Mutating an antibody Fv against a CsbD-like protein

The starting design was an antibody Fv with no well-defined position on its target, a CsbD-like domain-containing protein from Chloroflexota. All structures and effects described here came from computation rather than experiment.

Target sequence: MNKDIFEGKWKQMRGEAKSWWGKLTDDDLDRAAGKFDVLAGLLQEKYGYTRERAADEIDKHVTEYETKLKT

Starting design: VH: EVQLQQSGAELVRAGSSVKMSCKASGYTITEYSMNWVKQRPGQGLEWIGYIWPSFGIIKYNEKFKGKTTLTVDKSSSTAYMQLRSLTSEDSAVYFCARDEDPYYSRGMGYWGQGTTLTVSS VL: DISMTQGTSSLSARLGDRVTISCRASQDINDNLNWYQQKPDGTVSLLIYYTNKLGSGVPSRFSGSGSGTDYSLTISTLEQEDIATYFCQQRLSKPWTFGGGTKLEIK

This is the structural model for those sequences.
Amino acid sequence: MNKDIFEGKWKQMRGEAKSWWGKLTDDDLDRAAGKFDVLAGLLQEKYGYTRERAADEIDKHVTEYETKLKT
Amino acid sequence: EVQLQQSGAELVRAGSSVKMSCKASGYTITEYSMNWVKQRPGQGLEWIGYIWPSFGIIKYNEKFKGKTTLTVDKSSSTAYMQLRSLTSEDSAVYFCARDEDPYYSRGMGYWGQGTTLTVSS
Amino acid sequence: DISMTQGTSSLSARLGDRVTISCRASQDINDNLNWYQQKPDGTVSLLIYYTNKLGSGVPSRFSGSGSGTDYSLTISTLEQEDIATYFCQQRLSKPWTFGGGTKLEIK
């Protein structure tokens, strides 16, 4: 998924992101505001991921979410 | 250099309202959350709420929601907190405190010097 | 609301001592724990965020640890300027609540 699609769907995905990453708080998700790069940085800070791993985690979850919506 | 300069001590009567200020310098006031914190002697610290002007977000601790109004005046770079229907329980030192980061929720990195409010009967 | 308990309200220690201040949350807060220092003149500053990350300009003698419900602030070598009251704060969910504080005195 590209970053523009991620931002456009943020309101729908915000609740799922909270379940995907339990270390993220509601305030973290508010501050991310659908910005892929901010969410990736939060994952680096709270999970100790590399930037690449954080991006992969986001891409994985969003792809699975989008697949689920099509069914 | 980030600085938060709070208004002076207030002595007010019970039942009235007060509006205290927090003047910000060294940054753009609308880009960061401005928190307000209450400290009563022997009671520790209580988070009142924050205002985040760039996103139009205002959040209150439910305990303070009917008591408190948070605003920001961009042109004067000043945050305000109004307390209404004052009682002796509102006597405290009140701090404004800016979040450390505009994106990451780390903590309140920059604090004003505090405003002492005394409510008399 | 998540309540935060600092079991010790006052501590006395000597210069150079290792000091540990404890904080307990009423539920798992997933490392969302900050420490603040309030000097005797009332000045407040952020010491530690997210359990163990140092705030800007904070001396390395301060460290944080913990997980789940149990957290600690450690001062490895107590200095005169560390006379203060120390507050923990959870930031997992609003309202962000503080512990009651631990006043540190040097004897």
């Amino acid at each position: 998924m590209n970053k523009d699609i991620f931002e456009g769907k943020w309101k729908q995905m915000r609740g799922e992101a909270k379940s995907w990453w339990g270390k993220l708080t509601d305030d973290d998700l508010d501050r991310a505001a659908g910005k892929f790069d901010v969410l990736a940085g939060l994952l680096q800070e709270k999970y100790g991921y590399t930037r690449e791993r954080a991006a992969d985690e986001i891409d994985k979850h969003v792809t699975e979410y989008e697949t689920k919506l099509k069914t | 250099e980030v600085q938060l300069q709070q208004s002076g001590a207030e002595l007010v009567r019970a039942g009235s309202s007060v509006k205290m200020s927090c003047k910000a310098s060294g940054y753009t006031i609308t880009e960061y959350s401005m928190n307000w914190v209450k400290q009563r002697p022997g009671q520790g610290l209580e988070w009142i709420g924050y205002i985040w002007p760039s996103f139009g977000i205002i959040k209150y601790n439910e305990k303070f929601k009917g008591k408190t109004t948070l605003t920001v005046d961009k042109s004067s770079s000043t945050a305000y907190m109004q307390l209404r229907s004052l009682t002796s329980e509102d006597s405290a030192v009140y701090f404004c405190a800016r979040d450390e980061d505009p994106y990451y929720s780390r903590g309140m990195g920059y604090w004003g010097q505090g405003t002492t409010l005394t409510v008399s009967s | 609301d998540i309540s935060m308990t600092q079991g010790t309200s006052s501590l006395s220690a000597r210069l150079g001592d290792r000091v540990t201040i404890s904080c307990r949350a009423s539920q798992d807060i997933n490392d969302n724990l900050n420490w603040y220092q309030q000097k005797p003149d009332g000045t407040v500053s952020l010491l530690i965020y997210y359990t163990n990350k140092l705030g800007s300009g904070v001396p390395s003698r301060f460290s944080g640890s913990g997980s789940g419900t149990d957290y600690s602030l450690t001062i490895s070598t107590l200095e005169q300027e560390d006379i203060a009251t120390y507050f923990c704060q959870q930031r997992l969910s609003k309202p962000w609540t503080f512990g009651g504080g631990t006043k540190l005195e040097i004897k």

Binder residues are labelled HC (heavy chain) or LC (light chain) and numbered sequentially along each chain. Each round was compared with the parent, the best design up to that point.

Carrying LC N32Q and LC K94Y, the round 1 binder was predicted to bind far better than the start, and it became the parent. The Fv now had a defined pose. In CDR-L1, LC Q32 lay against target K23, T25 and K46, hydrogen bonding to K46. In CDR-L3, LC Y94 rested on target D26 and D27 and hydrogen bonded to D26, D27 and D30. Both neutral, polar side chains appeared to suit this charged surface, but their contributions could not be separated.

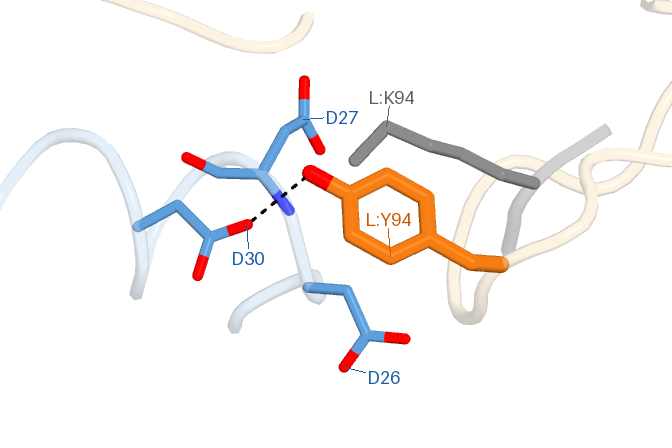
LC K94Y beside target D26, D27 and D30, with the old side chain gray, the new one orange and target residues blue. In every panel, a dashed line is a polar contact in that particular model; a bond that most other predictions lack is treated as absent in the text.

When round 2 introduced HC I57A and HC D99W, the predicted verdict was weaker binding. In CDR-H2, alanine lost the contact that isoleucine had made with target D30. In CDR-H3, tryptophan removed a negative charge from beside target D27 but only grazed D27 and R31. HC Y50 and HC Y104 also lost their packing, which may have outweighed any relief from repulsion.

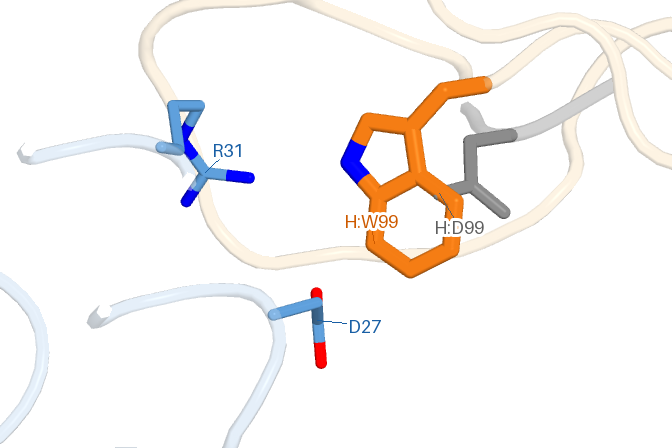
HC D99W with target D27 and R31.

Round 3 computed HC P102D, HC S105D and LC Y94F against the parent, with a strongly negative outcome for binding. No reliable pose remained. HC S105 had hydrogen bonded to target D27 and D28, so an aspartate there probably faced repulsion. Phenylalanine lacked the hydroxyl that LC Y94 could offer target D30, while HC P102 had made no lasting contact.

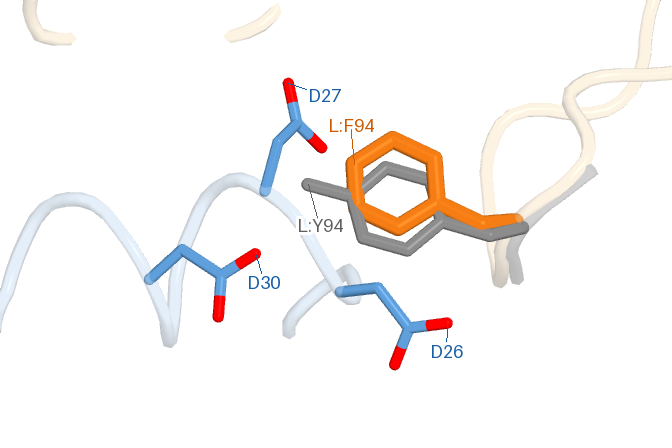
LC Y94F laid onto the parent's pose, with target D26, D27 and D30.

With HC I57F and HC R106I, the round 4 binder was greatly impaired in predicted binding. It too lacked a settled pose. Isoleucine could not keep the salt bridge from HC R106 in CDR-H3 to target E45, and a rigid ring at HC 57 may have fitted poorly against target D30.

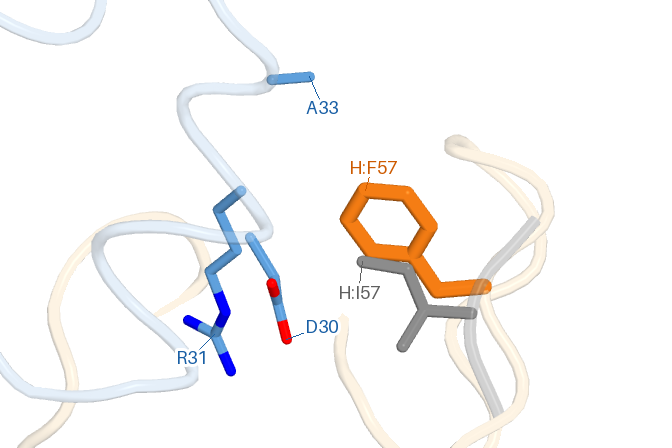
HC I57F with target D30, R31 and A33.

Once HC F55L, HC R106K and LC S93W were introduced in round 5, the predicted verdict was severe impairment. The pose became uncertain. In the parent, these positions had packed against target R31, paired with E45 and hydrogen bonded to K18, respectively. Keeping a positive charge at HC 106 was not enough to preserve this combination.

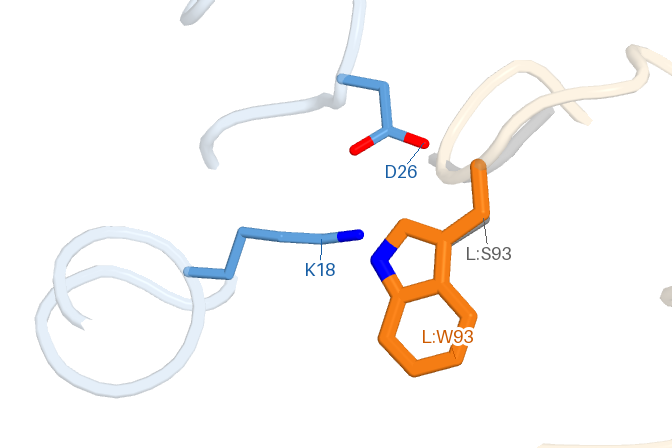
LC S93W with target K18 and D26.

In round 6, HC I57L and LC Q32F gave a negative computed outcome for binding. Leucine still touched target D30. Phenylalanine kept the contacts with target K23 and T25 but could not hydrogen bond to K46, and the HC R106 salt bridge also disappeared. This suggested that LC 32 needed a polar tip as well as bulk.

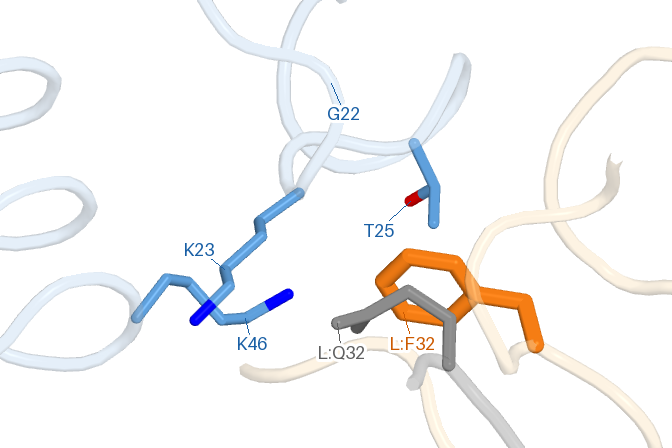
LC Q32F with target G22, K23, T25 and K46.

Bearing HC P102D, HC Y104N and LC R91T, the round 7 binder was expected to bind far more weakly than the parent. It could not be placed reliably. The mutations removed the HC Y104 ring from target L42 and E45, one of the few contacts involving a hydrophobic target side chain, along with the salt bridge from LC R91 to target D27.

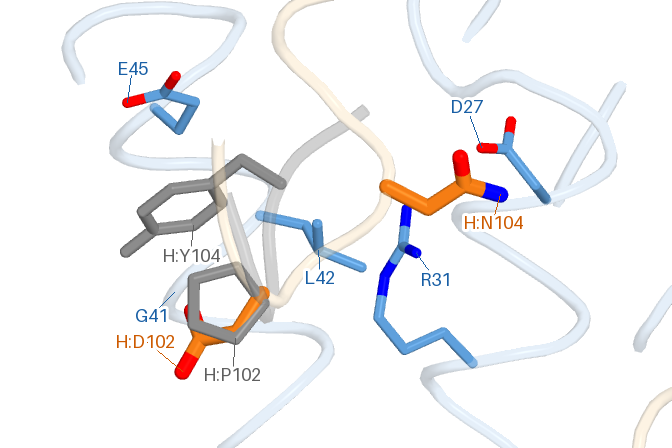
HC Y104N and HC P102D laid onto the parent's pose, with target D27, R31, G41, L42 and E45.

When round 8 introduced HC D99W and LC Y94H, the forecast was a large loss of binding. The Fv again lacked a dependable pose. HC D99W had retained one in round 2, which cast suspicion on the histidine, perhaps too short to bridge target D26, D27 and D30 as tyrosine had.

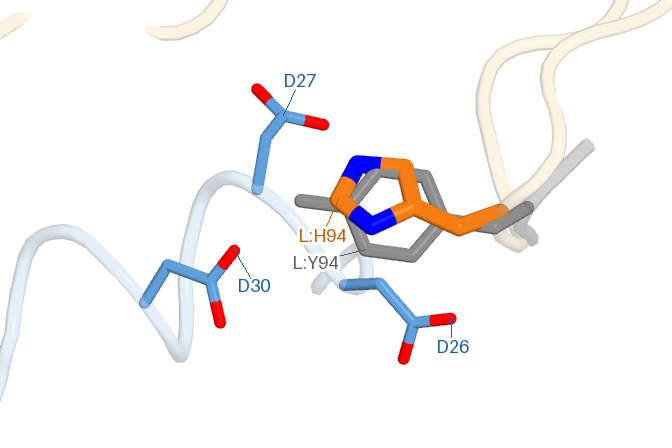
LC Y94H with target D26, D27 and D30.

Round 9 computed HC Y103E and LC N30H against the parent, with a positive outcome for binding, and this design became the parent. HC 103 kept its backbone hydrogen bond to target R31. LC H30 still lay against target G22 and K23 but lost asparagine's hydrogen bond to the G22 backbone. These contacts did not explain the gain.

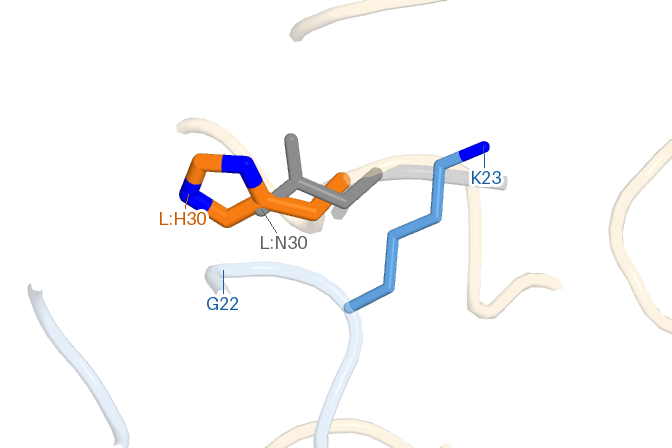
LC N30H with target G22 and K23.

Carrying HC F55Y and LC L92K, the round 10 binder was essentially unchanged in predicted binding, so the parent stayed. Tyrosine added a hydrogen bond to target R31. Lysine traded leucine's packing on target T25 for K18, kept the backbone pairing with D26, and hydrogen bonded to the backbone of G22 and L24. The extra hydrogen bonds brought no net benefit.

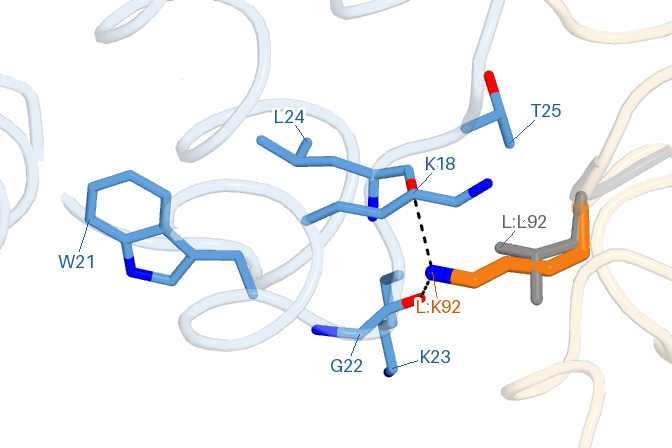
LC L92K with target K18 and the loop from W21 to T25.

When round 11 introduced HC W52Y, LC R91N and LC L92K, the predicted verdict was improvement, making this the new parent. HC Y52 lay against target R31 as tryptophan had, and LC K92 repeated its round 10 contacts. LC N91 gave up the salt bridge to target D27, while the HC S105 side chain switched from D27 to target D28 and K46. That salt bridge was apparently dispensable here, though no single mutation could be credited.

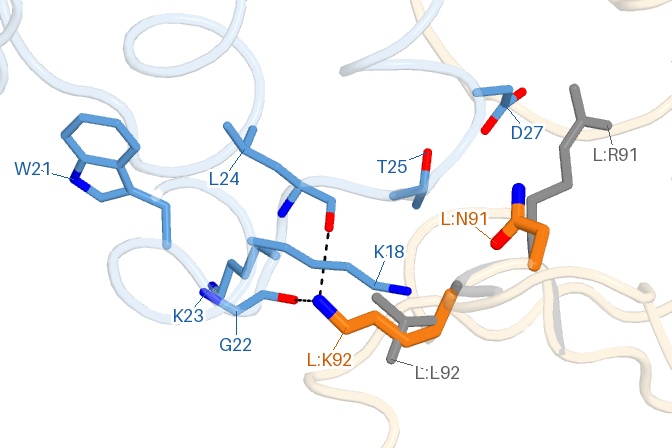
LC L92K and LC R91N with target K18, the W21 to T25 loop and D27.

In round 12, HC R106T, LC N91D and LC K92Y gave a strongly negative computed outcome for binding. No clear pose survived. The set removed the salt bridge to target E45 and lysine's hydrogen bonds to the target loop, and it probably put a negative charge near target D27.

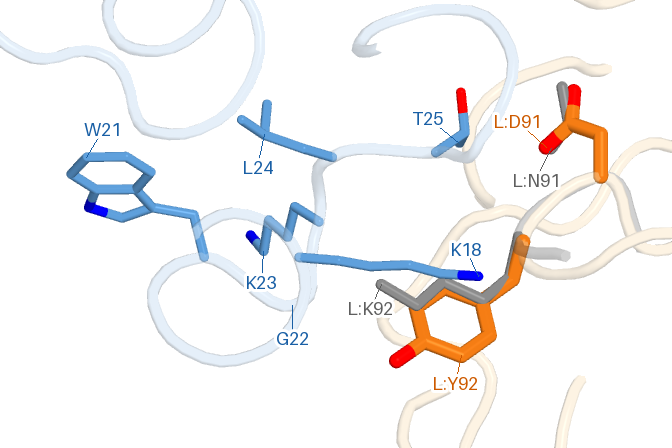
LC K92Y and LC N91D laid onto the parent's pose, with target K18 and W21 to T25.

With HC S33E and LC Q32N, the round 13 binder was far weaker than the parent in predicted binding. Its placement was unresolved. HC S33, in CDR-H1, had made no persistent target contact, but glutamate added bulk and charge there. Asparagine shortened the side chain that had reached target K23, T25 and K46.

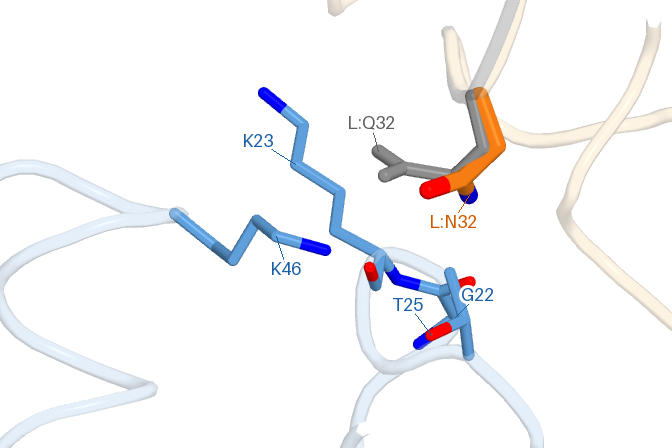
LC Q32N laid onto the parent's pose, with target G22, K23, T25 and K46.

When round 14 introduced HC S33E and HC F55Y, the predicted verdict was severe impairment. The pose was again lost. Tyrosine had sat against target R31 in round 10, so the glutamate was the likelier cause, perhaps because the target surface was already acidic.

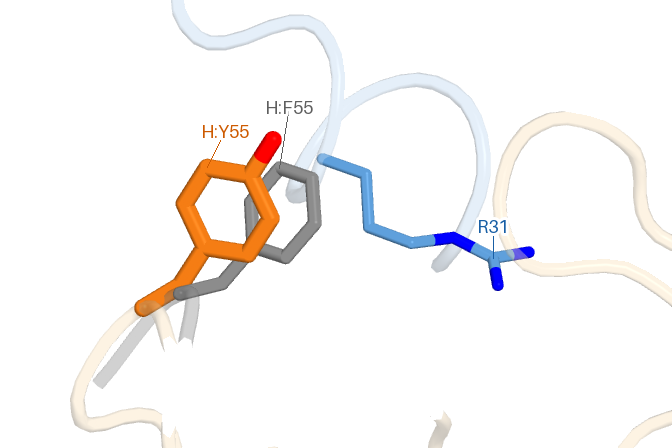
HC F55Y laid onto the parent's pose, with target R31.

Round 15 computed HC F55Y and LC Q32N against the parent, with a negative outcome for binding. This pair retained a pose, further implicating HC S33E in the previous two rounds. HC Y55 still lay against target R31. LC N32 kept its hydrogen bonds but no longer packed against target K23, and the LC D31 salt bridge to K23 and LC Y50 hydrogen bond to target E45 vanished. Glutamine's extra length probably helped seat this region.

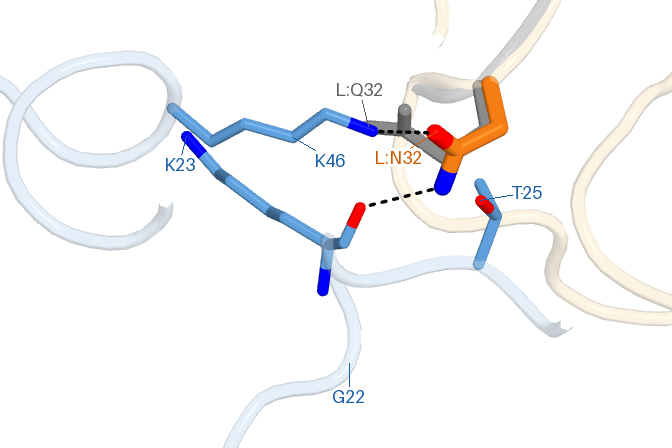
LC Q32N with target G22, K23, T25 and K46.

Carrying HC D99F, HC S105R and LC K92Y, the round 16 binder was greatly impaired in predicted binding. HC F99 made no lasting contact. HC R105 gained a salt bridge to target D27, but it sat near the like-charged R31 and gave up serine's hydrogen bonds to T25, D28 and K46. LC Y92 lay against target K18 and T25 without lysine's hydrogen bonds to G22 and L24. New packing and a salt bridge apparently could not replace these polar networks.

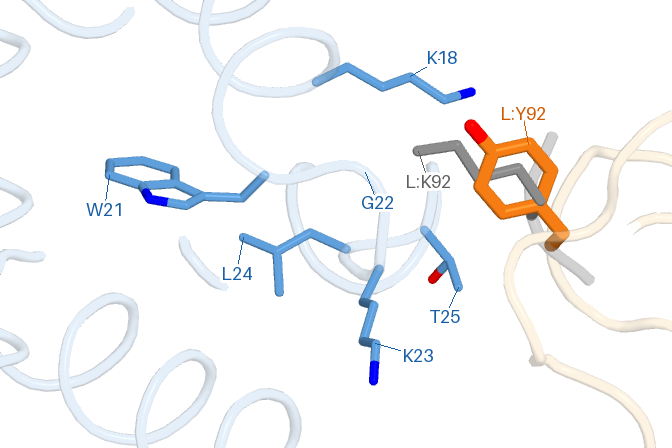
LC K92Y with target K18 and W21 to T25.

The best design overall came from round 11 and carried HC W52Y and Y103E with LC N30H, N32Q, R91N, L92K and K94Y. It was predicted to bind far better than the start, with moderate confidence in the modelled interface.

Final design: VH: EVQLQQSGAELVRAGSSVKMSCKASGYTITEYSMNWVKQRPGQGLEWIGYIYPSFGIIKYNEKFKGKTTLTVDKSSSTAYMQLRSLTSEDSAVYFCARDEDPEYSRGMGYWGQGTTLTVSS VL: DISMTQGTSSLSARLGDRVTISCRASQDIHDQLNWYQQKPDGTVSLLIYYTNKLGSGVPSRFSGSGSGTDYSLTISTLEQEDIATYFCQQNKSYPWTFGGGTKLEIK

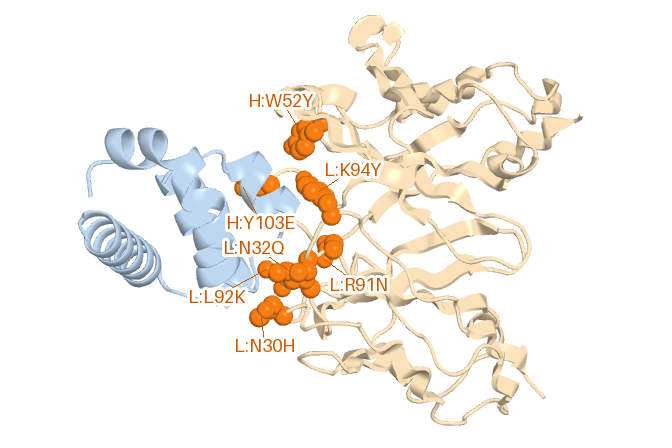
The final complex, with the target pale blue, the binder pale orange and side chains differing from the start as orange spheres.

Against this target, the predictions favored hydrogen-bonding side chains around the W21 to T25 loop and its neighboring helices. These were glutamine at LC 32 for target K23 and K46, lysine at LC 92 for the loop backbone, tyrosine at LC 94 for target D26, D27 and D30, and a small serine at HC 105 for target T25, D28 and K46. The preferred design also held aromatic rings at HC 52 and 55 against target R31, isoleucine at HC 57 against D30, and tyrosine at HC 104 against L42. Salt bridges joined HC R106, HC K59 and LC D31 to target E45, D30 and K23, respectively.

The predictions disfavored glutamate at HC 33, new aspartates near target D27 and D28, aromatic rings at HC 99, and replacing HC R106, LC Q32 or LC Y94. Because mutations always came in groups, each of these position-specific preferences remained an inference.